# Tuning a nanobody against a DUF1488 protein

The target is a DUF1488 domain-containing protein from Burkholderiales: MSNPPFFHDASGSVRFSVMVGGHPVAASIRRETLLYRFHTSENADPLETFGLHVEEIDAAVLRRLACGSPAPVMLREYDLAVAS

The starting binder is a 126-residue nanobody: QVQLVESGGGLVQAGGSLRLSCAASGRTSSILAMGWFRQAQGKEREFVATIFWDSGRTYYTNSVKGRFTISRDDATNTVYLQMNSLKPEDTAIYYCAAQAALDGGSYYYGWQFLYWGQGTQVTVSS

The two are predicted to dock like this:
Amino acid sequence: MSNPPFFHDASGSVRFSVMVGGHPVAASIRRETLLYRFHTSENADPLETFGLHVEEIDAAVLRRLACGSPAPVMLREYDLAVAS
Amino acid sequence: QVQLVESGGGLVQAGGSLRLSCAASGRTSSILAMGWFRQAQGKEREFVATIFWDSGRTYYTNSVKGRFTISRDDATNTVYLQMNSLKPEDTAIYYCAAQAALDGGSYYYGWQFLYWGQGTQVTVSS
């Protein structure tokens, strides 16, 4: 089982993992990246926003891993701007 | 440990096609992803394509989308790169690479391509 996602106050990020072949790979996404990509209010719960978009967020992590980015994968706004 | 051997490189005219192969041996059950990178003279190595072994999902750099196709053969632990509509800009040494599970769970952190082949030259003439 992978660890559940959580908000890490010091970094301002949701920390999570993506399963690849049964192995968890660490990743994170900052609150402001979620706000920017998903057009939420600045008071929105970042964990709730993450949960609504988990499929797109996981796909972005996989694209970064595919390109050779090391874990932990710290997602950036342009990692989420790619169609499909 | 995983060993990777590329083949299929060569000289081809612009607009032509080549198919690269990469055979994996050793602890191949640990393979999580395989991919292709390339390095042109005087440039940094760049990502070309990756396939995740379990899911079969594929990823491509933008400049090769629609022209290159990565595929796999589970039975032989071989990955292929079909390269169509080749351009002189595709000239490079093409390297096969693998992400593999390591003992001790280190893939949670430091997940990356750890195993590399020796490379195969692809030259596209105009």

Numbering runs sequentially along each chain, without an antibody scheme. The site spans a target helix (Leu62 to Cys67), the loop after it (Gly68 to Pro72), and the strands around Val20, His23 and Val25. The nanobody's CDR2 loop and framework meet the helix, while its CDR3 loop covers the strands and loop.

All structures and outcomes here come from computational comparison of predicted interfaces, not from measurement.

## Leucine 114 to arginine

Is the binder improved by this mutation?

Prediction: It appears not; binding is about the same. Neither side chain at this CDR3 position holds a steady target contact, which may be why the charge is tolerated. The starting design remains the current lead.

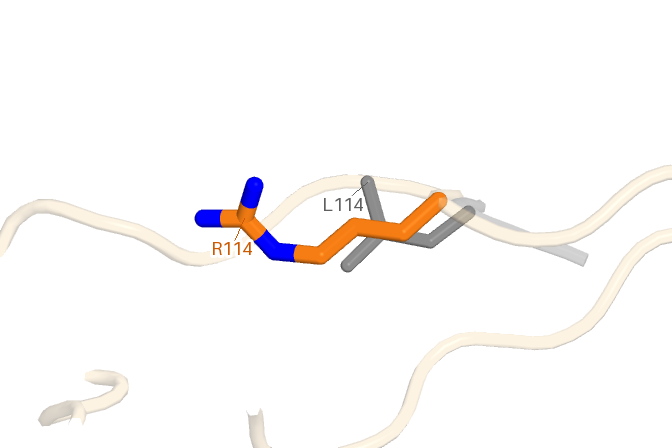
Leucine 114 to arginine, with no target residue close enough to draw; close-ups show old side chains gray, new ones orange and target residues blue. Each close-up shows one of several predicted models, with close polar atoms joined by dashes; the text counts only contacts that most of the models share.

## Glutamine 112 to alanine

What's the binding outcome of shortening this side chain?

Prediction: A reduction. Gln112 in CDR3 rests against target Pro70, a contact the shorter alanine gives up here. The binder's Tyr108 also loses target Val25, so the cost may be spread out. The mutation is dropped.

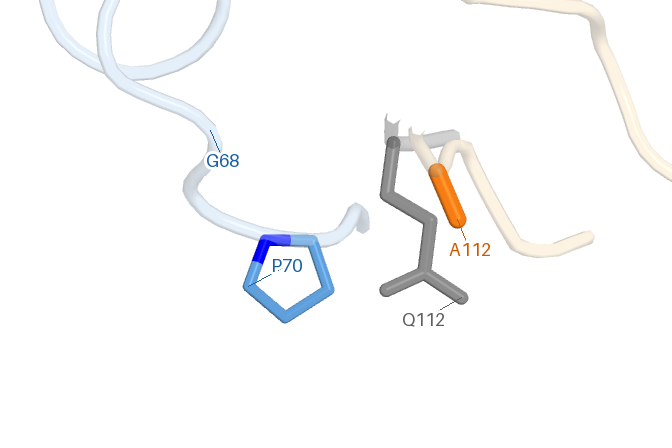
Glutamine 112 to alanine, near target Gly68 and Pro70.

## Leucine 32 to histidine, tyrosine 59 to tryptophan, tyrosine 107 to histidine

Which binds more tightly, this variant or the current lead?

Prediction: The current lead, by far. Binder Leu32 (CDR1) and Tyr107 (CDR3) both touch target His23, while Tyr59 (CDR2) lies across target Leu62, Arg63 and Ala66. The variant has no reliable pose, so neither the polar histidines nor the bulkier tryptophan can be singled out.

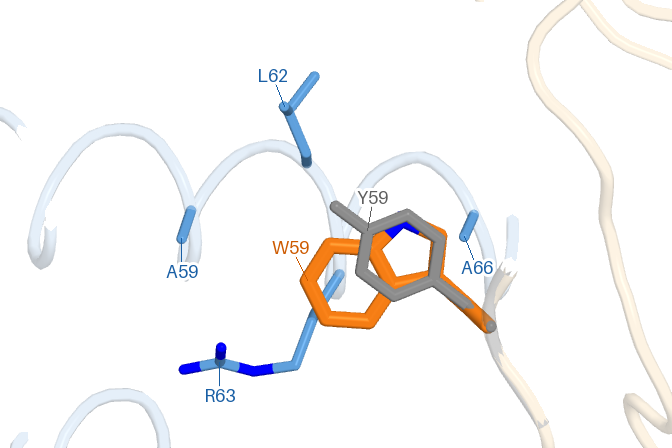
Tyrosine 59 to tryptophan, overlaid on the earlier pose near target Leu62, Arg63 and Ala66.

## Leucine 32 to lysine, arginine 57 to asparagine, tyrosine 107 to phenylalanine

Do these mutations improve the binder?

Prediction: It appears not; binding worsens sharply and the placement becomes uncertain. Lysine brings charge beside target His23, phenylalanine removes a hydroxyl there, and asparagine shortens the CDR2 side chain touching target Leu62. Any could contribute.

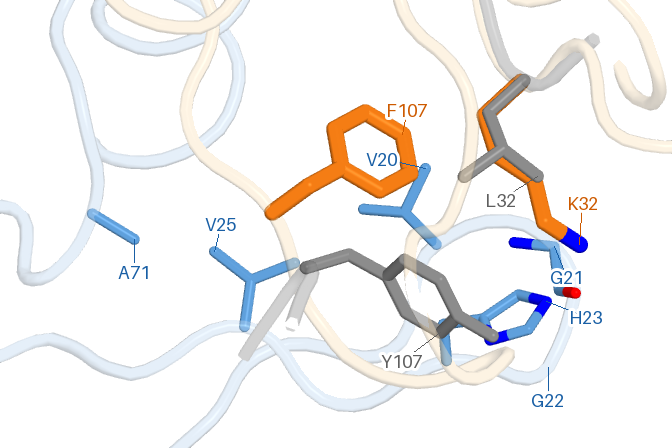
Tyrosine 107 to phenylalanine and leucine 32 to lysine, overlaid on the earlier pose around target His23.

## Leucine 32 to alanine, tyrosine 108 to threonine, phenylalanine 113 to asparagine

How does binding respond to these mutations?

Prediction: A large reduction, with no dependable pose. In CDR3, Tyr108 covers target Pro24, Val25 and Ala26, and Phe113 sits against target Gly68. Removing both rings while trimming Leu32 probably costs too much nonpolar surface.

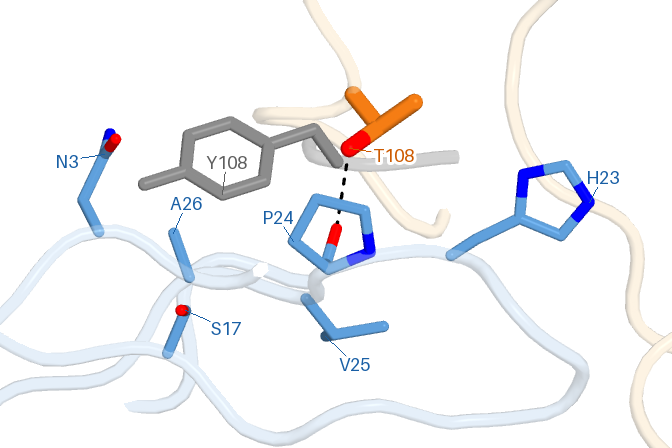
Tyrosine 108 to threonine, near target Pro24, Val25 and Ala26.

## Aspartate 54 to glycine

Compare this variant with the current lead: which binds more tightly?

Prediction: The current lead, by a wide margin. Asp54 in CDR2 touches target Gly21, and without it the model cannot settle the complex. That small contact hardly explains the drop; glycine may also loosen the loop.

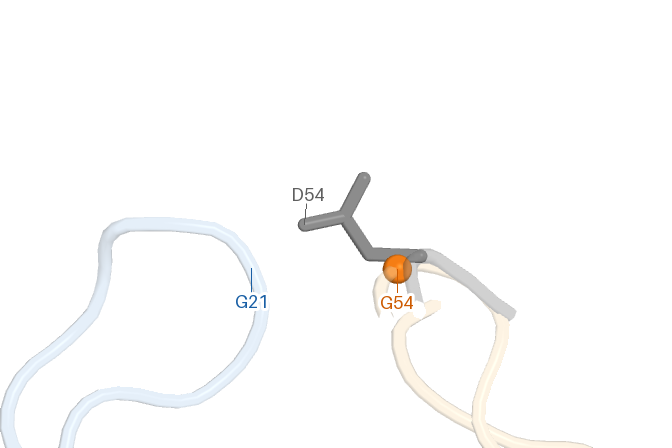
Aspartate 54 to glycine, overlaid on the earlier pose beside target Gly21.

## Leucine 32 to isoleucine, threonine 50 to valine, phenylalanine 52 to tyrosine

Is the binder improved by this trio?

Prediction: It appears not; binding worsens greatly, leaving no trustworthy pose. In CDR2, Thr50 hydrogen-bonds to the backbone of target Ala66, which valine's side chain cannot do. Tyrosine adds a hydroxyl where Phe52 meets nonpolar target Val20, Leu65 and Ala66, and isoleucine alters the branching beside target His23. Their effects cannot be separated.

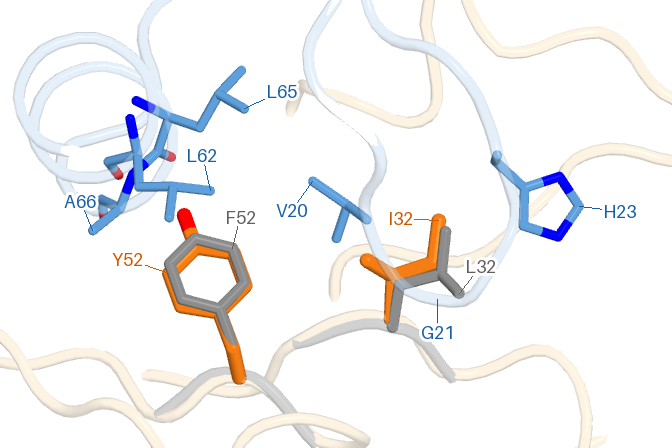
Phenylalanine 52 to tyrosine and leucine 32 to isoleucine, overlaid on the earlier pose near target Val20, His23 and Leu65.

## Phenylalanine 113 to threonine

What's the binding outcome of this swap?

Prediction: A reduction. Threonine loses the contact with target Gly68, the binder shifts, and its Tyr107 and Tyr108 lose strand contacts. Glycine leaves backbone exposed, which a flat ring probably covers well.

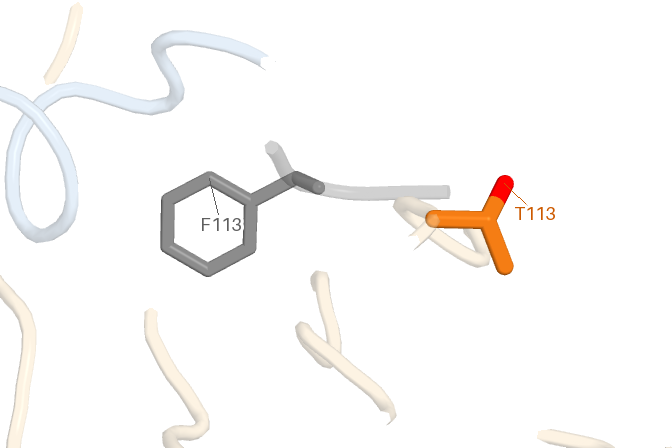
Phenylalanine 113 to threonine, with the old binder overlaid on the new pose and no target residue close enough to draw.

## Serine 29 to phenylalanine, glutamine 112 to alanine, leucine 114 to arginine

Which is the tighter binder, this variant or the current lead?

Prediction: The variant, which becomes the current lead. None of the new side chains steadily touches the target. Binder Tyr108 gains target Ser17, while binder Tyr109 loses target Pro72. The contacts don't explain the gain. Ala112 alone hurt and Arg114 alone was neutral, but Phe29 in CDR1 is never tested separately, so credit belongs to the combination.

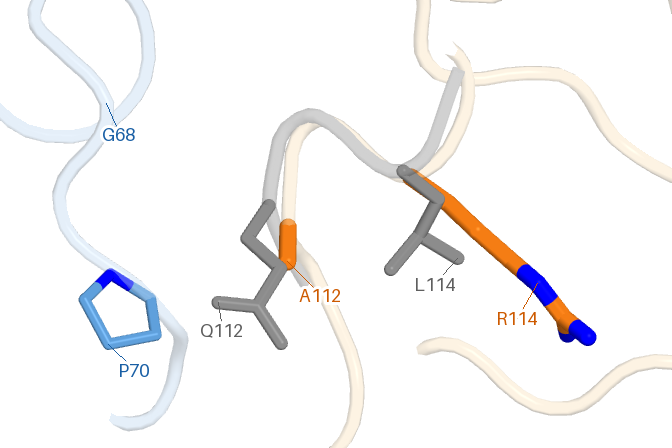
Glutamine 112 to alanine and leucine 114 to arginine, with target Gly68 and Pro70.

## Phenylalanine 52 to alanine, aspartate 54 to glutamate, tyrosine 59 to leucine

Does this CDR2 combination improve the binder?

Prediction: It appears not; binding falls steeply and no clear pose emerges. Two rings leave the target helix, and glutamate lengthens a residue that now hydrogen-bonds to the backbone of target Gly21. Both packing and geometry may suffer.

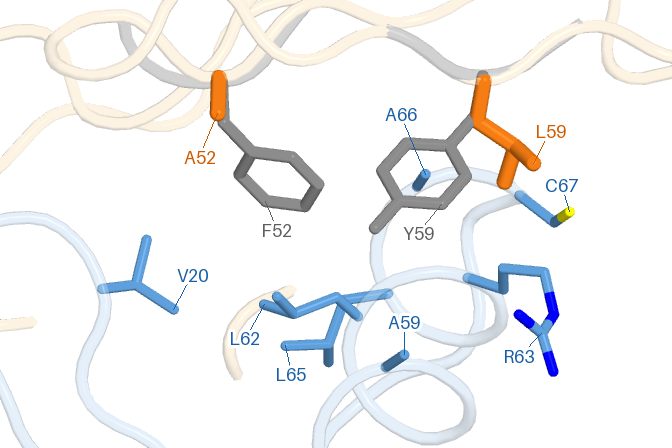
Tyrosine 59 to leucine and phenylalanine 52 to alanine, overlaid on the earlier pose near target Val20, Leu62 and Ala66.

## Tyrosine 59 to methionine, tyrosine 107 to leucine, tyrosine 108 to threonine

What happens to binding when these tyrosines are replaced?

Prediction: A reduction. Met59 keeps the helix contacts, and Leu107 still touches target His23. Thr108 hydrogen-bonds with the target strand but loses tyrosine's packing against Ser17, Pro24, Val25 and Ala26. That is a plausible cause, though not an isolated one.

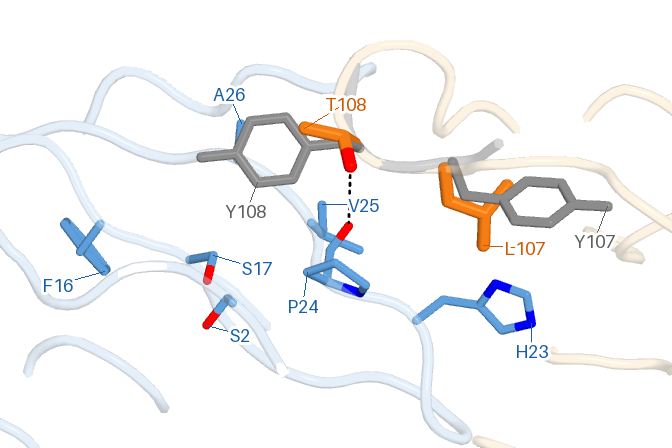
Tyrosine 108 to threonine and tyrosine 107 to leucine, near target Ser17 and His23 through Ala26.

## Phenylalanine 113 to serine

Compare the serine variant with the current lead: which holds the target more tightly?

Prediction: The current lead, by far. Serine loses the ring's contacts with target Ala66 and Gly68, and binder Tyr108 loses much of its packing. This suggests Phe113 helps seat the rest of CDR3.

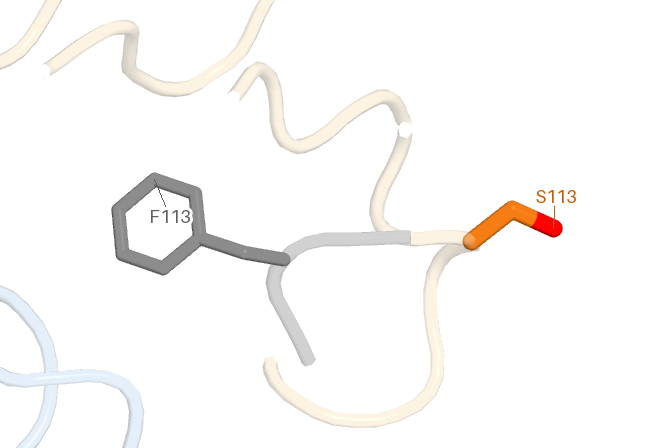
Phenylalanine 113 to serine, with the old binder overlaid on the new pose and no target residue near enough to show.

## Phenylalanine 52 to aspartate

Is the binder improved by a charge here?

Prediction: It appears not; binding worsens drastically and the pose is unresolved. Phe52 now sits against target Val20, Leu62 and Ala66. A small, charged side chain probably covers this greasy patch poorly and is costly to bury.

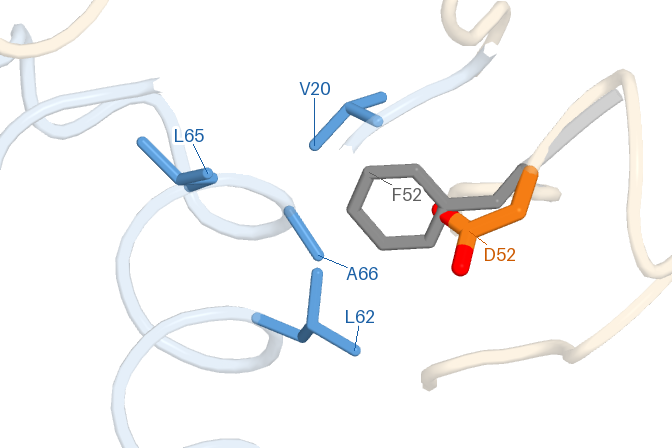
Phenylalanine 52 to aspartate, overlaid on the earlier pose among target Val20, Leu62, Leu65 and Ala66.

## Tyrosine 59 to serine, alanine 101 to asparagine, tyrosine 107 to glycine

What's the binding outcome of this set?

Prediction: A large reduction, without a credible pose. Serine offers the target helix little surface, while CDR3's Ala101 and Tyr107 both border target His23. Disturbing both patches together may be too much.

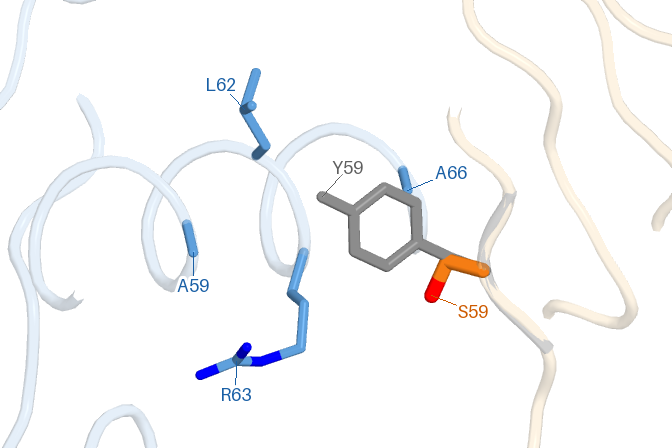
Tyrosine 59 to serine, overlaid on the earlier pose near target Leu62, Arg63 and Ala66.

## Tyrosine 59 to leucine, tyrosine 107 to phenylalanine, phenylalanine 113 to leucine

Which binds more tightly, the current lead or this variant?

Prediction: The current lead, by a long way; the variant cannot be placed reliably. The original rings meet the target's helix, His23 and Gly68, respectively. Every replacement is hydrophobic, so greasiness alone seems insufficient.

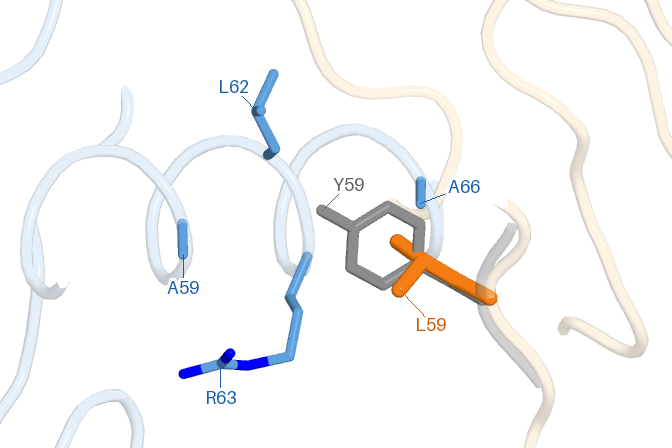
Tyrosine 59 to leucine, overlaid on the earlier pose beside target Leu62, Arg63 and Ala66.

## Tryptophan 111 to tyrosine

Does the smaller ring improve the binder?

Prediction: It appears so, and this design becomes the current lead. Tyr111 in CDR3 keeps tryptophan's packing against target Val20, Val25 and Leu65 and its backbone hydrogen bond with target Ala71, though it no longer packs against that alanine. Binder Ala112 now reaches target Pro70, while binder Arg57 leaves target Leu62. The smaller ring may let the loop sit more snugly.

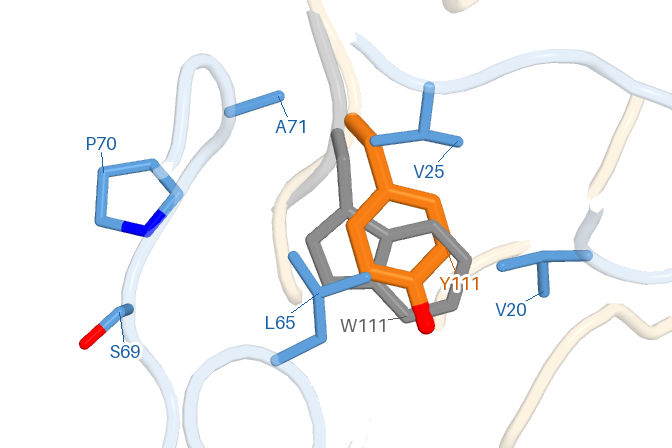
Tryptophan 111 to tyrosine, among target Val20, Val25, Leu65 and Ala71.

## Threonine 50 to leucine, glycine 105 to asparagine, tyrosine 111 to tryptophan

How does binding fare with these mutations?

Prediction: A large reduction, with the pose left in doubt. Leucine cannot make Thr50's hydrogen bond to target Ala66, and asparagine adds bulk where CDR3's Gly105 grazes target His23. Tryptophan undoes the last gain, but earlier designs docked with it, implicating the other mutations.

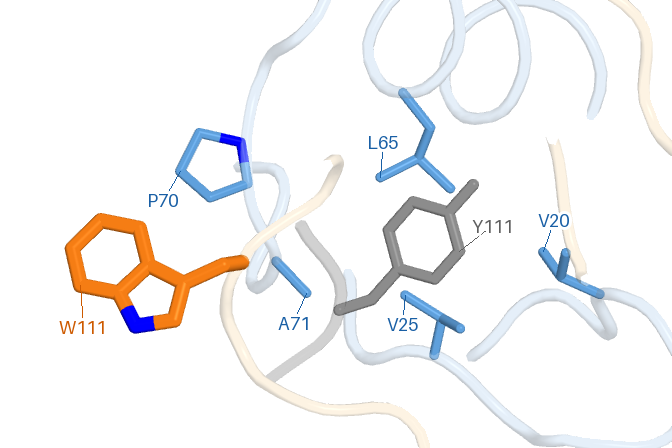
Tyrosine 111 to tryptophan, overlaid on the earlier pose near target Val20, Val25 and Leu65.

## Phenylalanine 113 to serine, alongside Tyr111

Compare this variant with the current lead: which binds more tightly?

Prediction: The current lead, by far. The contact with target Gly68 disappears and the binder shifts. Its Ser30 picks up target His23, but its Ala101 and Tyr107 let go, again suggesting that Phe113 steadies CDR3.

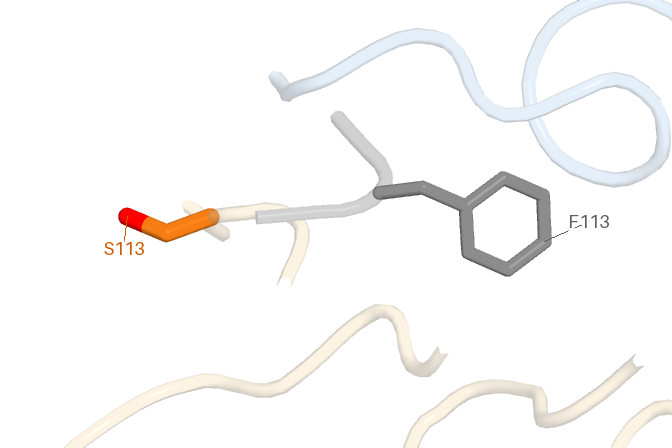
Phenylalanine 113 to serine, with the old binder overlaid on the new pose and no target residue within drawing range.

## Glycine 105 to aspartate

Is the binder improved by this substitution?

Prediction: It appears not; binding worsens greatly. Both residues only brush target His23, yet binder Tyr108 loses target Ser17 and its backbone hydrogen bond with target Ala26. CDR3 may need glycine's flexibility here.

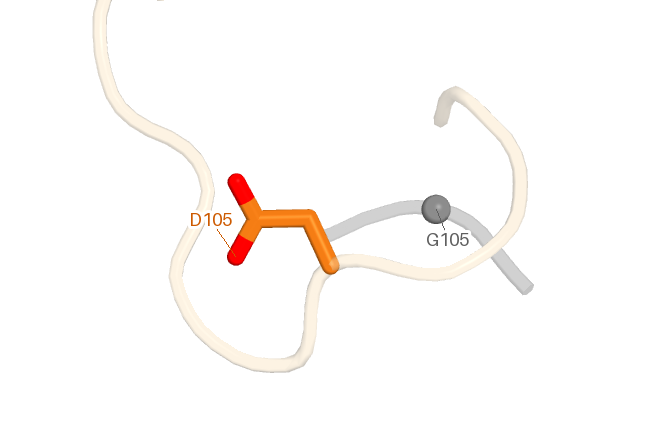
Glycine 105 to aspartate, with no target residue close enough to draw.

## What this target wants

The best design carries serine 29 to phenylalanine, tryptophan 111 to tyrosine, glutamine 112 to alanine and leucine 114 to arginine. It has a confidently modelled interface and is predicted to bind far better than the start.

Its sequence is: QVQLVESGGGLVQAGGSLRLSCAASGRTFSILAMGWFRQAQGKEREFVATIFWDSGRTYYTNSVKGRFTISRDDATNTVYLQMNSLKPEDTAIYYCAAQAALDGGSYYYGYAFRYWGQGTQVTVSS

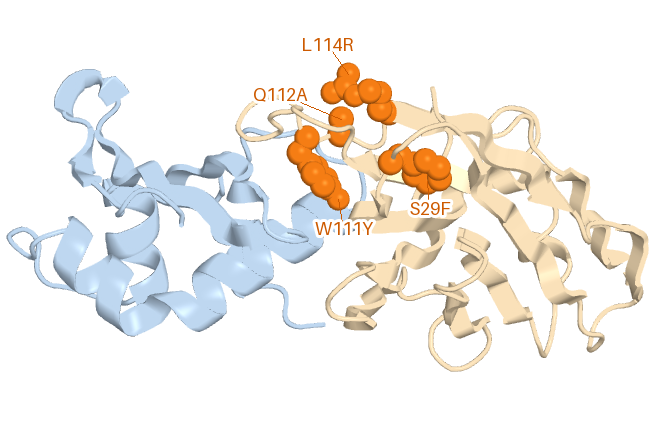
The final complex, with the target pale blue, the binder pale orange and the mutated side chains as orange spheres.

The predictions favor aromatic rings over the target's nonpolar surface: binder Phe52 and Tyr59 on the helix, Tyr108 along the strand, and Phe113 against target Gly68. Tyrosine beats tryptophan at binder position 111, among target Val20, Val25 and Leu65. Framework Phe37 and Phe47, never varied, cover target Cys67.

They also favor keeping binder Asp54 beside target Gly21, and Gly105 in CDR3. Support for Thr50's hydrogen bond, for Tyr59 and Tyr108, and for Leu32, Ala101 and Tyr107 around target His23 is less direct, since these change only in groups. The clearest things to avoid, by these predictions, are aspartate at binder positions 52 or 105, glycine at 54, and small polar residues at 113.